The target is a DUF423 domain-containing protein from Spirurina, and the binder is a 78-residue minibinder made of three helices. Every structure and every effect on binding described here was computed, and none was measured in a laboratory.

Target sequence: MQSSDFVRFITSESTVVRLAGLSGALAISLGAYGAHAIREAGTFDERRMRAFDTGNRYHLLHSVALLGAVNARYPWLTASLFLGGMLVFSGSCYHYSITGNECLRKYTPVGGLMYIIAWLTLLL

Starting binder sequence: MEFLIAFLALIKAQVVEILERKLEEGDEDDEADIEILRIMARLLTMALNYLTNDDDDDESYKFMRFLDYAFFDDDDDN

Predicted complex (target, then binder):
Amino acid sequence: MQSSDFVRFITSESTVVRLAGLSGALAISLGAYGAHAIREAGTFDERRMRAFDTGNRYHLLHSVALLGAVNARYPWLTASLFLGGMLVFSGSCYHYSITGNECLRKYTPVGGLMYIIAWLTLLL
Amino acid sequence: MEFLIAFLALIKAQVVEILERKLEEGDEDDEADIEILRIMARLLTMALNYLTNDDDDDESYKFMRFLDYAFFDDDDDN
């Protein structure tokens, strides 16, 4: 194995693991403090709390799933879809829950579909 | 939201490239992979149609709205 192949292999795997580590840490941190911040906005809004909880749950779950992309047949395809799904699904959920602005909520199901497709890549 | 559209188009292109390579090889062991890749391409096309909103694809819109309902049950909007 030549050094260029070794560097490509190491940097690809290391990058995905580091991103999963960062994402998981952020998901736990946001879960611990995010519900408090929403309550401090002055009103209990079940829709916004549900969106935050759903987005945070999927964020954490798919941070763990991203670790599995290292072993996928097409690692960057799987990893990019999981990462994209976290940005679109959980990001739109966090945006809505924190701001009350629904402008990004129409993109949430696209993020969910990106998750579904990412899991399908693991069947290949 | 042009970045999301561009990203999904890139992913679809990669999926189609893999699909075409497997079809050219004709490996019988790849039959299940080919069907999974076809499903992935169809789902990506539905997402792209939804985002571009061509106004003539009610099936993509209905599917994506159903998917959103599946993630979030919001009776208060009725």

Each variant below was built from the best design so far, called the parent, and compared with it. The first parent was the starting design.

The first variant combined I18→V on helix 1, L37→H and L51→T on helix 2, and F71→N on helix 3. In the parent, I18 lay against the target's Y74, L37 against L124, and L51 against Y107 and V110. F71 was the busiest of the four, touching Y58, F89 and G112. Predicted binding was greatly reduced, so the parent stayed. H37 kept its contact with L124, but V18 lost Y74, T51 had only a weak hold on its old neighbors, and N71 merely grazed R105. A likely reason is that small or polar side chains replaced greasy ones on a largely nonpolar surface, though the four substitutions cannot be separated.

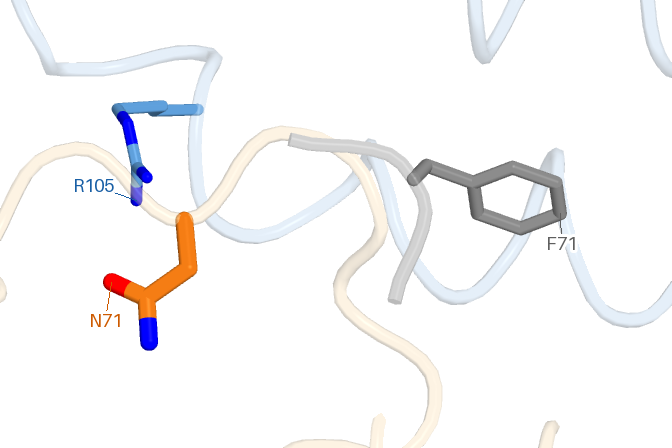
F71→N in close-up, with the old side chain in gray, the new one in orange and the target's R105 in blue. Only one of the repeated predictions is pictured each time, with dashes for its possible hydrogen bonds; a bond that most other predictions lack is treated as absent in the text.

Next came M1→S in the N-terminal loop, L43→M on helix 2, F71→Q on helix 3 and D74→E in the C-terminal loop. M1 had rested on the target's Y107, and L43 on L113 and I117. F71 had covered Y58, F89 and G112, while D74 had formed a salt bridge with R47. Predicted binding was improved, and this variant became the new parent. M43 kept both of its neighbors and added I116. Q71 held F89 and G112 but let go of Y58, S1 made only slight contact with Y107, and E74 had no steady partner. Elsewhere, the binder's L4 gained V110, Y50 gained K106 and L67 gained I116, while F72 lost T54 and F89. Methionine's longer, flexible side chain may have helped at position 43, but the contacts don't show which substitution mattered.

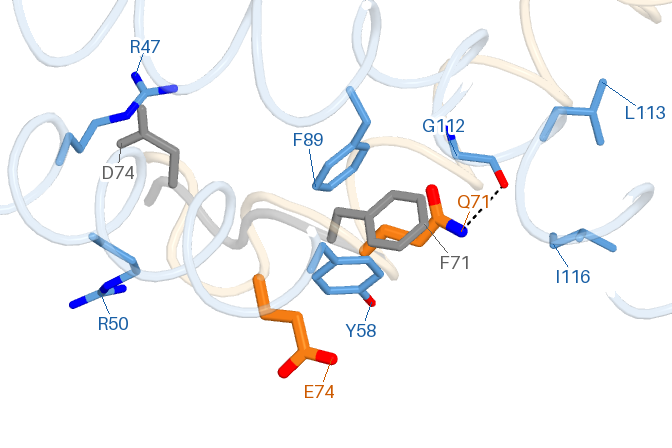
F71→Q and D74→E in close-up, with the target's R47, R50, Y58, F89, G112, L113 and I116.

The following variant carried L4→V and K22→I on helix 1, with L67→M and D68→E on helix 3. L4 had touched the target's V88, V110 and M114, and K22 sat near R73, which has the same charge. L67 had rested on P109, L113 and I116, and D68 had paired with R105 while also touching P109. Predicted binding was reduced, and the parent was kept. M67 preserved all of L67's contacts, but V4 met only Y107, I22 just brushed Y74, and E68 lost both R105 and P109. E68 still carried the right charge, so charge alone probably isn't enough there; length seems to matter too.

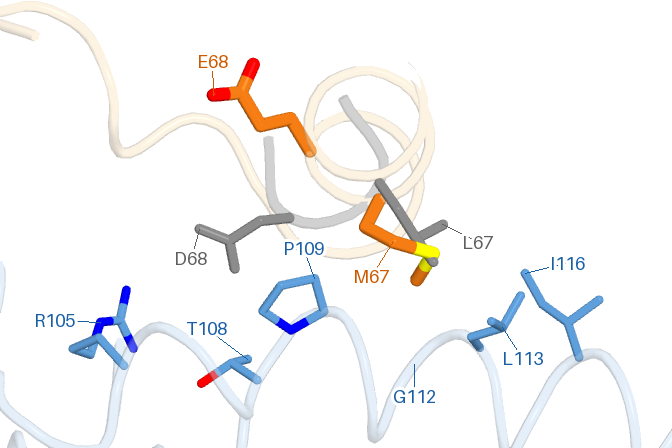
L67→M and D68→E in close-up, with the target's R105, T108, P109, G112, L113 and I116.

Another variant brought together Q14→M on helix 1, I36→R and L51→A on helix 2, and F72→A on helix 3. Q14 had made slight contact with the target's L77, I36 had covered L123 and L124, and L51 had lain on Y107 and V110. F72 had touched A51, C93, Y96 and R105. This set left predicted binding greatly reduced, and the parent remained in place. M14 settled more firmly on L77, and R36 still reached both leucines, but A51 and A72 had no steady contact with the target. Alanine is probably too small to fill the space left by leucine or phenylalanine.

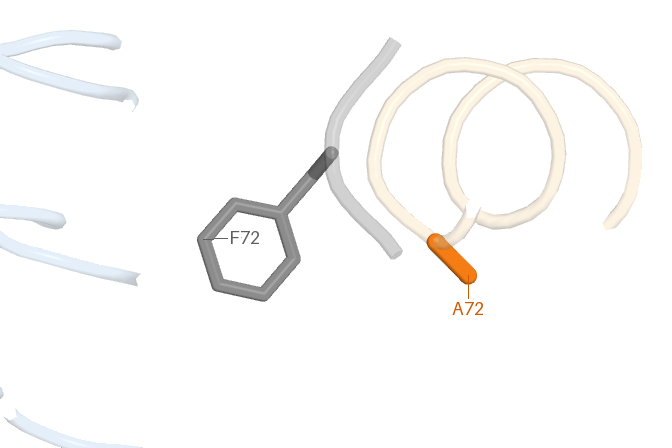
F72→A in close-up, where no target residue is close enough to be drawn.

M40→Q and A47→W on helix 2 were then tried with M64→R on helix 3. M40 had sat against the target's I117 and L120, A47 had only skimmed L113, and M64 had covered P109, V110 and L113. Predicted binding was greatly reduced, and the parent did not change. The model did not settle on a reliable placement for this binder, so its new contacts can't be read. One plausible cause is the introduction of polar and charged groups where two methionines had met a greasy surface, but the bulky W47 may also have contributed.

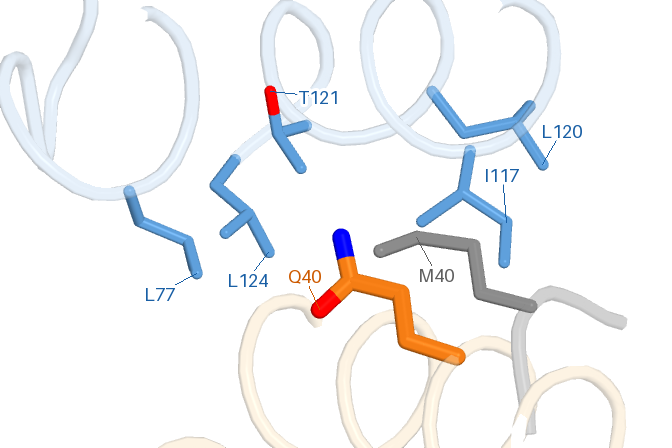
M40→Q in close-up, with the target's L77, I117, L120, T121 and L124.

A further variant joined S1→Y in the N-terminal loop, L8→V on helix 1, I36→D on helix 2 and D77→N in the C-terminal loop. S1 had lightly touched the target's Y107, L8 had rested on M114, I36 had covered L123 and L124, and D77 had no steady contact. The result was a large predicted loss of binding, and the parent carried on. Y1 made fuller contact with Y107, but V8 had only a slight touch on V110, D36 hardly reached L123, and N77 remained free. A negative charge at position 36 likely suits these leucines poorly, although the shortened L8 could also have cost something.

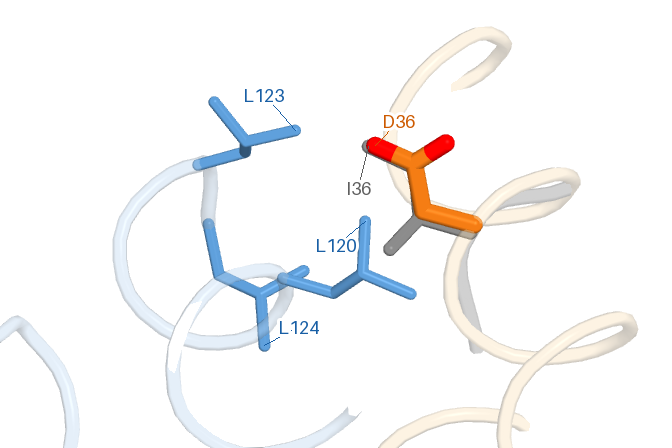
I36→D in close-up, with the target's L120, L123 and L124.

The next set was I18→W on helix 1, Y50→F on helix 2 and F72→E on helix 3. I18 had met the target's Y74. Y50's side chain had hydrogen-bonded to the backbone of K106 while resting on K106 and V110, and F72 had touched A51, C93, Y96 and R105. Predicted binding was greatly reduced, leaving the parent as it was. W18 reached L77 as well as Y74, so that end gained contact. F50, which lacks the hydroxyl, lost the hydrogen bond and kept only V110, and E72 had no steady contact. Those two losses probably outweighed the gain, but their shares can't be told apart.

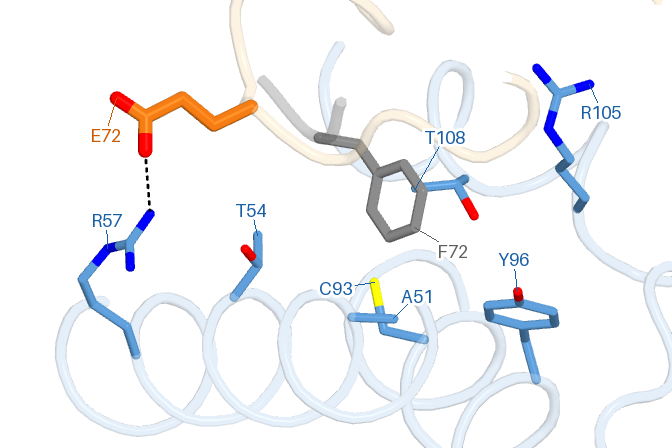
F72→E in close-up, with the target's A51, T54, R57, C93, Y96, R105 and T108.

One variant put S1→M in the N-terminal loop, Q71→H on helix 3 and D77→K in the C-terminal loop. S1 had brushed the target's Y107, Q71 had lain on F89 and G112, and D77 had touched nothing steadily. Predicted binding fell by a large margin, and the parent was retained. M1 rested properly on Y107, and H71 gained Y58 while losing G112; K77 made no steady contact. The altered residues' own contacts don't explain the size of the drop. Elsewhere, though, the binder's D68 and D73 lost their salt bridges with R105 and R47, which may be part of the answer.

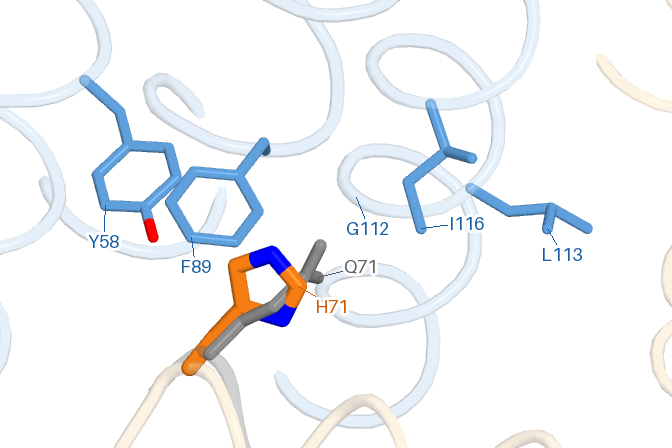
Q71→H in close-up, with the target's Y58, F89, G112, L113 and I116.

L4→F on helix 1 was next combined with three substitutions on helix 3: D68→L, Q71→Y and F72→Q. L4 had touched the target's V88, V110 and M114, and D68 had paired with R105 and rested on P109. Q71 had covered F89 and G112, while F72 had met A51, C93, Y96 and R105. Predicted binding was reduced, so the parent held. F4 added Y107 to its old contacts. Y71 added Y58, and its side chain hydrogen-bonded to the backbone of G112. L68, however, kept only P109, and Q72 made just slight contact with R47 and R105. The gains may have been offset by the lost salt bridge and the lost aromatic ring at position 72.

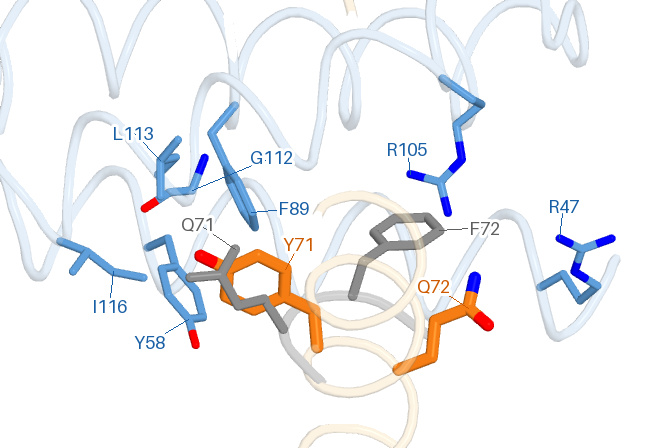
Q71→Y and F72→Q in close-up, with the target's R47, Y58, F89, R105, G112, L113 and I116.

Then came K22→R on helix 1, with L67→S and F72→W on helix 3. K22 had sat near the target's like-charged R73, L67 had covered P109, L113 and I116, and F72 had touched A51, C93, Y96 and R105. Predicted binding was reduced, and the parent stayed. R22 was still close to R73 but formed a hydrogen bond with Y74. S67 kept only P109. W72 abandoned A51, C93 and Y96, resting on P109 instead, while its backbone hydrogen-bonded to R105. Tryptophan may be too large for the space that phenylalanine had occupied, and serine too small for leucine's.

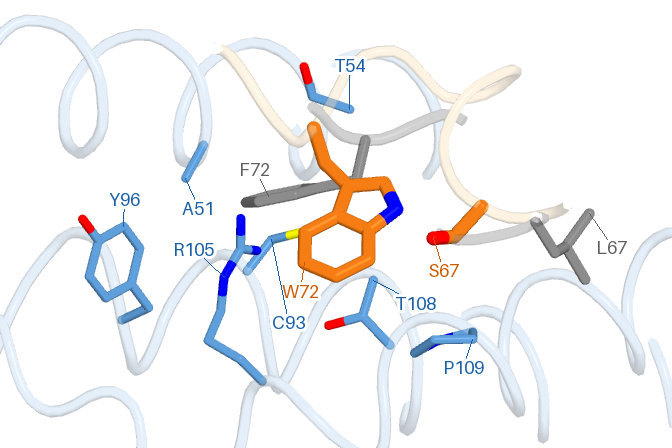
F72→W and L67→S in close-up, with the target's A51, T54, C93, Y96, R105, T108 and P109.

A gentler-looking set swapped one nonpolar residue for another: I18→V on helix 1, and F63→M and L67→I on helix 3. I18 had rested on the target's Y74, F63 on L113, and L67 on P109, L113 and I116. Predicted binding was again reduced, and the parent was unchanged. V18 kept Y74, but M63 and I67 had no steady contact, and the binder's D68 and D73 lost their salt bridges with R105 and R47. All three new residues are still greasy, so side-chain shape, rather than polarity, may be what counted.

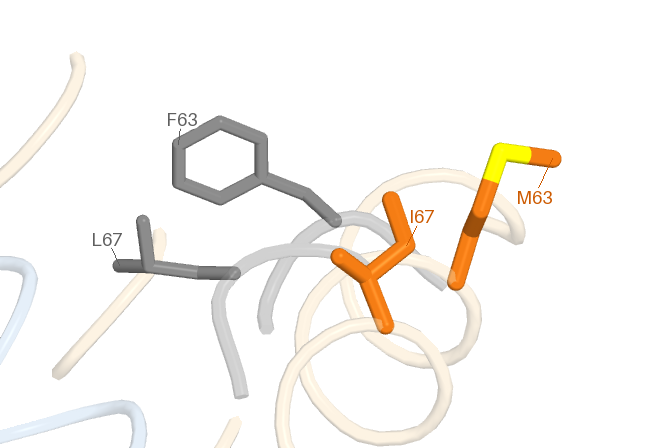
L67→I and F63→M in close-up, where no target residue is close enough to be drawn.

The variant after that held I11→M and Q14→E on helix 1, I36→L on helix 2 and M64→E on helix 3. I11 had touched the target's L77 and L81, Q14 had grazed L77, I36 had covered L123 and L124, and M64 had lain on P109, V110 and L113. Predicted binding was reduced, and the parent was not replaced. M11 exchanged L77 for S80, E14 met W76, and L36 added L120. E64 kept P109 but lost V110 and L113. A charged group probably fits poorly beside those two nonpolar residues, though the other substitutions can't be cleared.

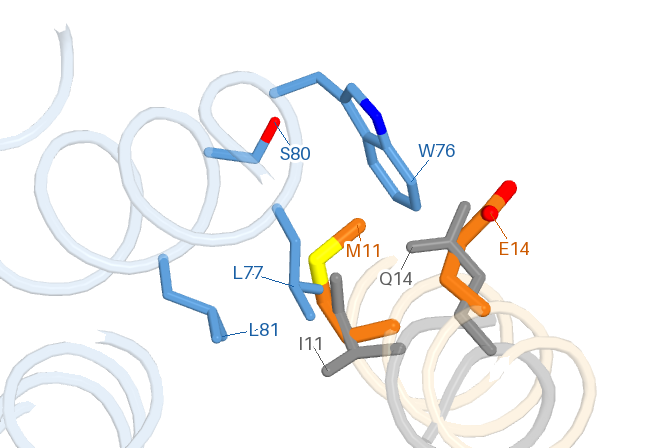
I11→M and Q14→E in close-up, with the target's W76, L77, S80 and L81.

I18→E on helix 1, I36→V on helix 2 and Q71→N on helix 3 followed. I18 had rested on the target's Y74, I36 on L123 and L124, and Q71 on F89 and G112. Here too, predicted binding was reduced, and the parent stood. E18 kept Y74 and added a hydrogen bond to it, and V36 gained L120. N71 had no steady contact, and the binder's D68 lost its salt bridge with R105. Asparagine is shorter than glutamine, which may be why it failed to hold F89 and G112.

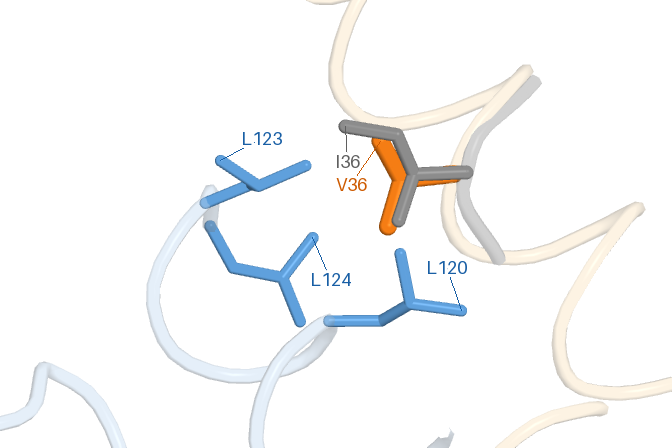
I36→V in close-up, with the target's L120, L123 and L124.

The next variant changed D68→F at the end of helix 3, along with D76→L and D77→H in the C-terminal loop. D68 had formed a salt bridge with the target's R105 and touched P109, while D76 and D77 had no steady contacts. Predicted binding was improved, and this variant became the new parent. F68 gave up the salt bridge but lay against R105, T108 and P109. L76 covered R105, K106 and P109, and H77 lightly touched E102. The binder's Q71 also gained T54 and Y58, with a hydrogen bond to Y58. The added nonpolar contact probably more than repaid the lost charge pair, though F68 and L76 were not tested apart.

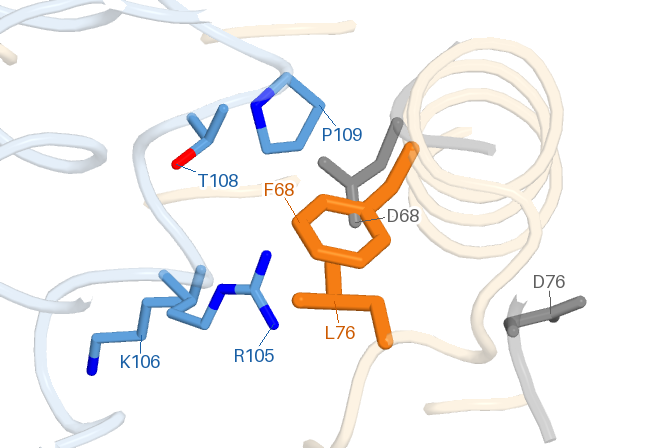
D68→F and D76→L in close-up, with the target's R105, K106, T108 and P109.

From this new parent, L8→K on helix 1 was joined by F68→Y, Q71→M and F72→M on helix 3. L8 had rested on the target's M114, and F68 on R105, T108 and P109. Q71 had touched T54, Y58 and F89, with a hydrogen bond to Y58. F72 had covered T54, F89, C93 and T108, while its backbone hydrogen-bonded to R50. Predicted binding was greatly reduced, and the parent was kept. Y68 hydrogen-bonded to R105 and kept T108 and P109, and both new methionines stayed well packed. K8, by contrast, had no steady contact, so a charge placed near M114 is a likely contributor.

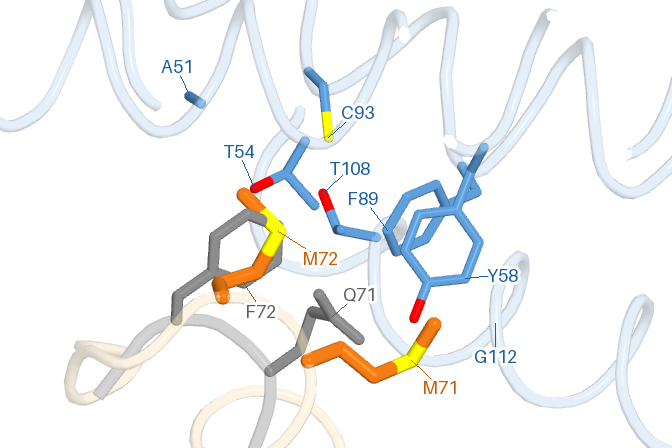
F72→M and Q71→M in close-up, with the target's A51, T54, Y58, F89, C93, T108 and G112.

Another variant altered three positions with no steady target contact: L23→E on helix 1, D56→P in a loop and S60→G on helix 3. Predicted binding was reduced, and the parent remained. None of the three new residues touched the target either, but the binder's Q71 lost its contacts with T54 and Y58. The direct contacts therefore don't explain the result; a change in the binder's own packing or flexibility is possible.

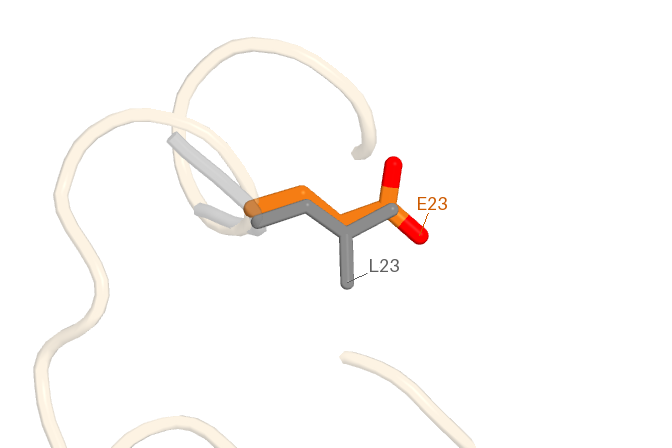
L23→E in close-up, where no target residue is close enough to be drawn.

The overall best was the variant with D68→F, D76→L and D77→H, which also carried M1→S, L43→M, F71→Q and D74→E from the earlier improvement. Its predicted binding is better than the starting design's.

Best binder sequence: SEFLIAFLALIKAQVVEILERKLEEGDEDDEADIEILRIMARMLTMALNYLTNDDDDDESYKFMRFLFYAQFDEDLHN

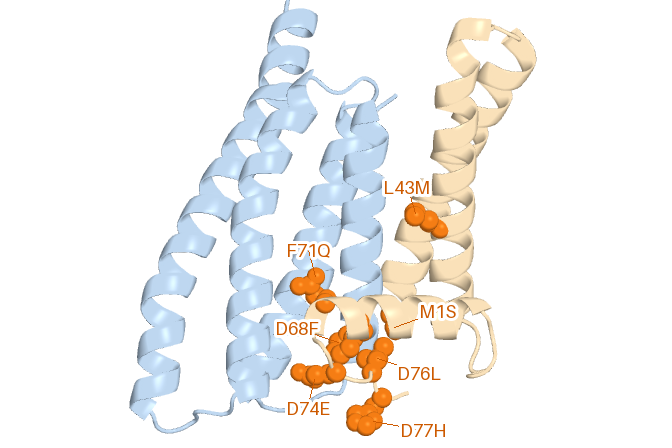
The whole complex, with the target in pale blue, the binder in pale orange and the side chains that differ from the start shown as orange spheres.

Taken together, the predictions favor a binder that covers this target's greasy helices with well-fitted nonpolar side chains. On helix 1, L4, L8 and I11 meet the stretch from L77 to V88, along with V110 and M114. On helix 2, I36, M40, M43 and L51 cover L113 to L124 and the Y107–V110 edge. Charge at position 36 or 8 appeared only in variants with large predicted losses, and so did shortening L51, always alongside other substitutions. Y50 is worth keeping for both its ring and its hydrogen bond to the backbone of K106.

Helix 3 seems to need the closest fit. At position 72, phenylalanine outlasted alanine, glutamate, glutamine, tryptophan and methionine, though never in a test of that position alone. L67 likewise outlasted methionine, serine and isoleucine, and M64 outlasted both charged replacements. Position 71 is subtler: glutamine was part of an improved design, while asparagine, histidine, tyrosine and methionine all appeared in weaker ones, some despite good contacts.

Near R105 and P109, the predictions favor F68 and L76 together, while E74 supplies negative charge to R47, R50 and R105. What to avoid is charge against the leucine-rich surface, side chains too small to fill their space and, more tentatively, proline or glycine substitutions away from the interface. A new contact is not enough by itself, since several variants gained one and were still predicted to bind less well.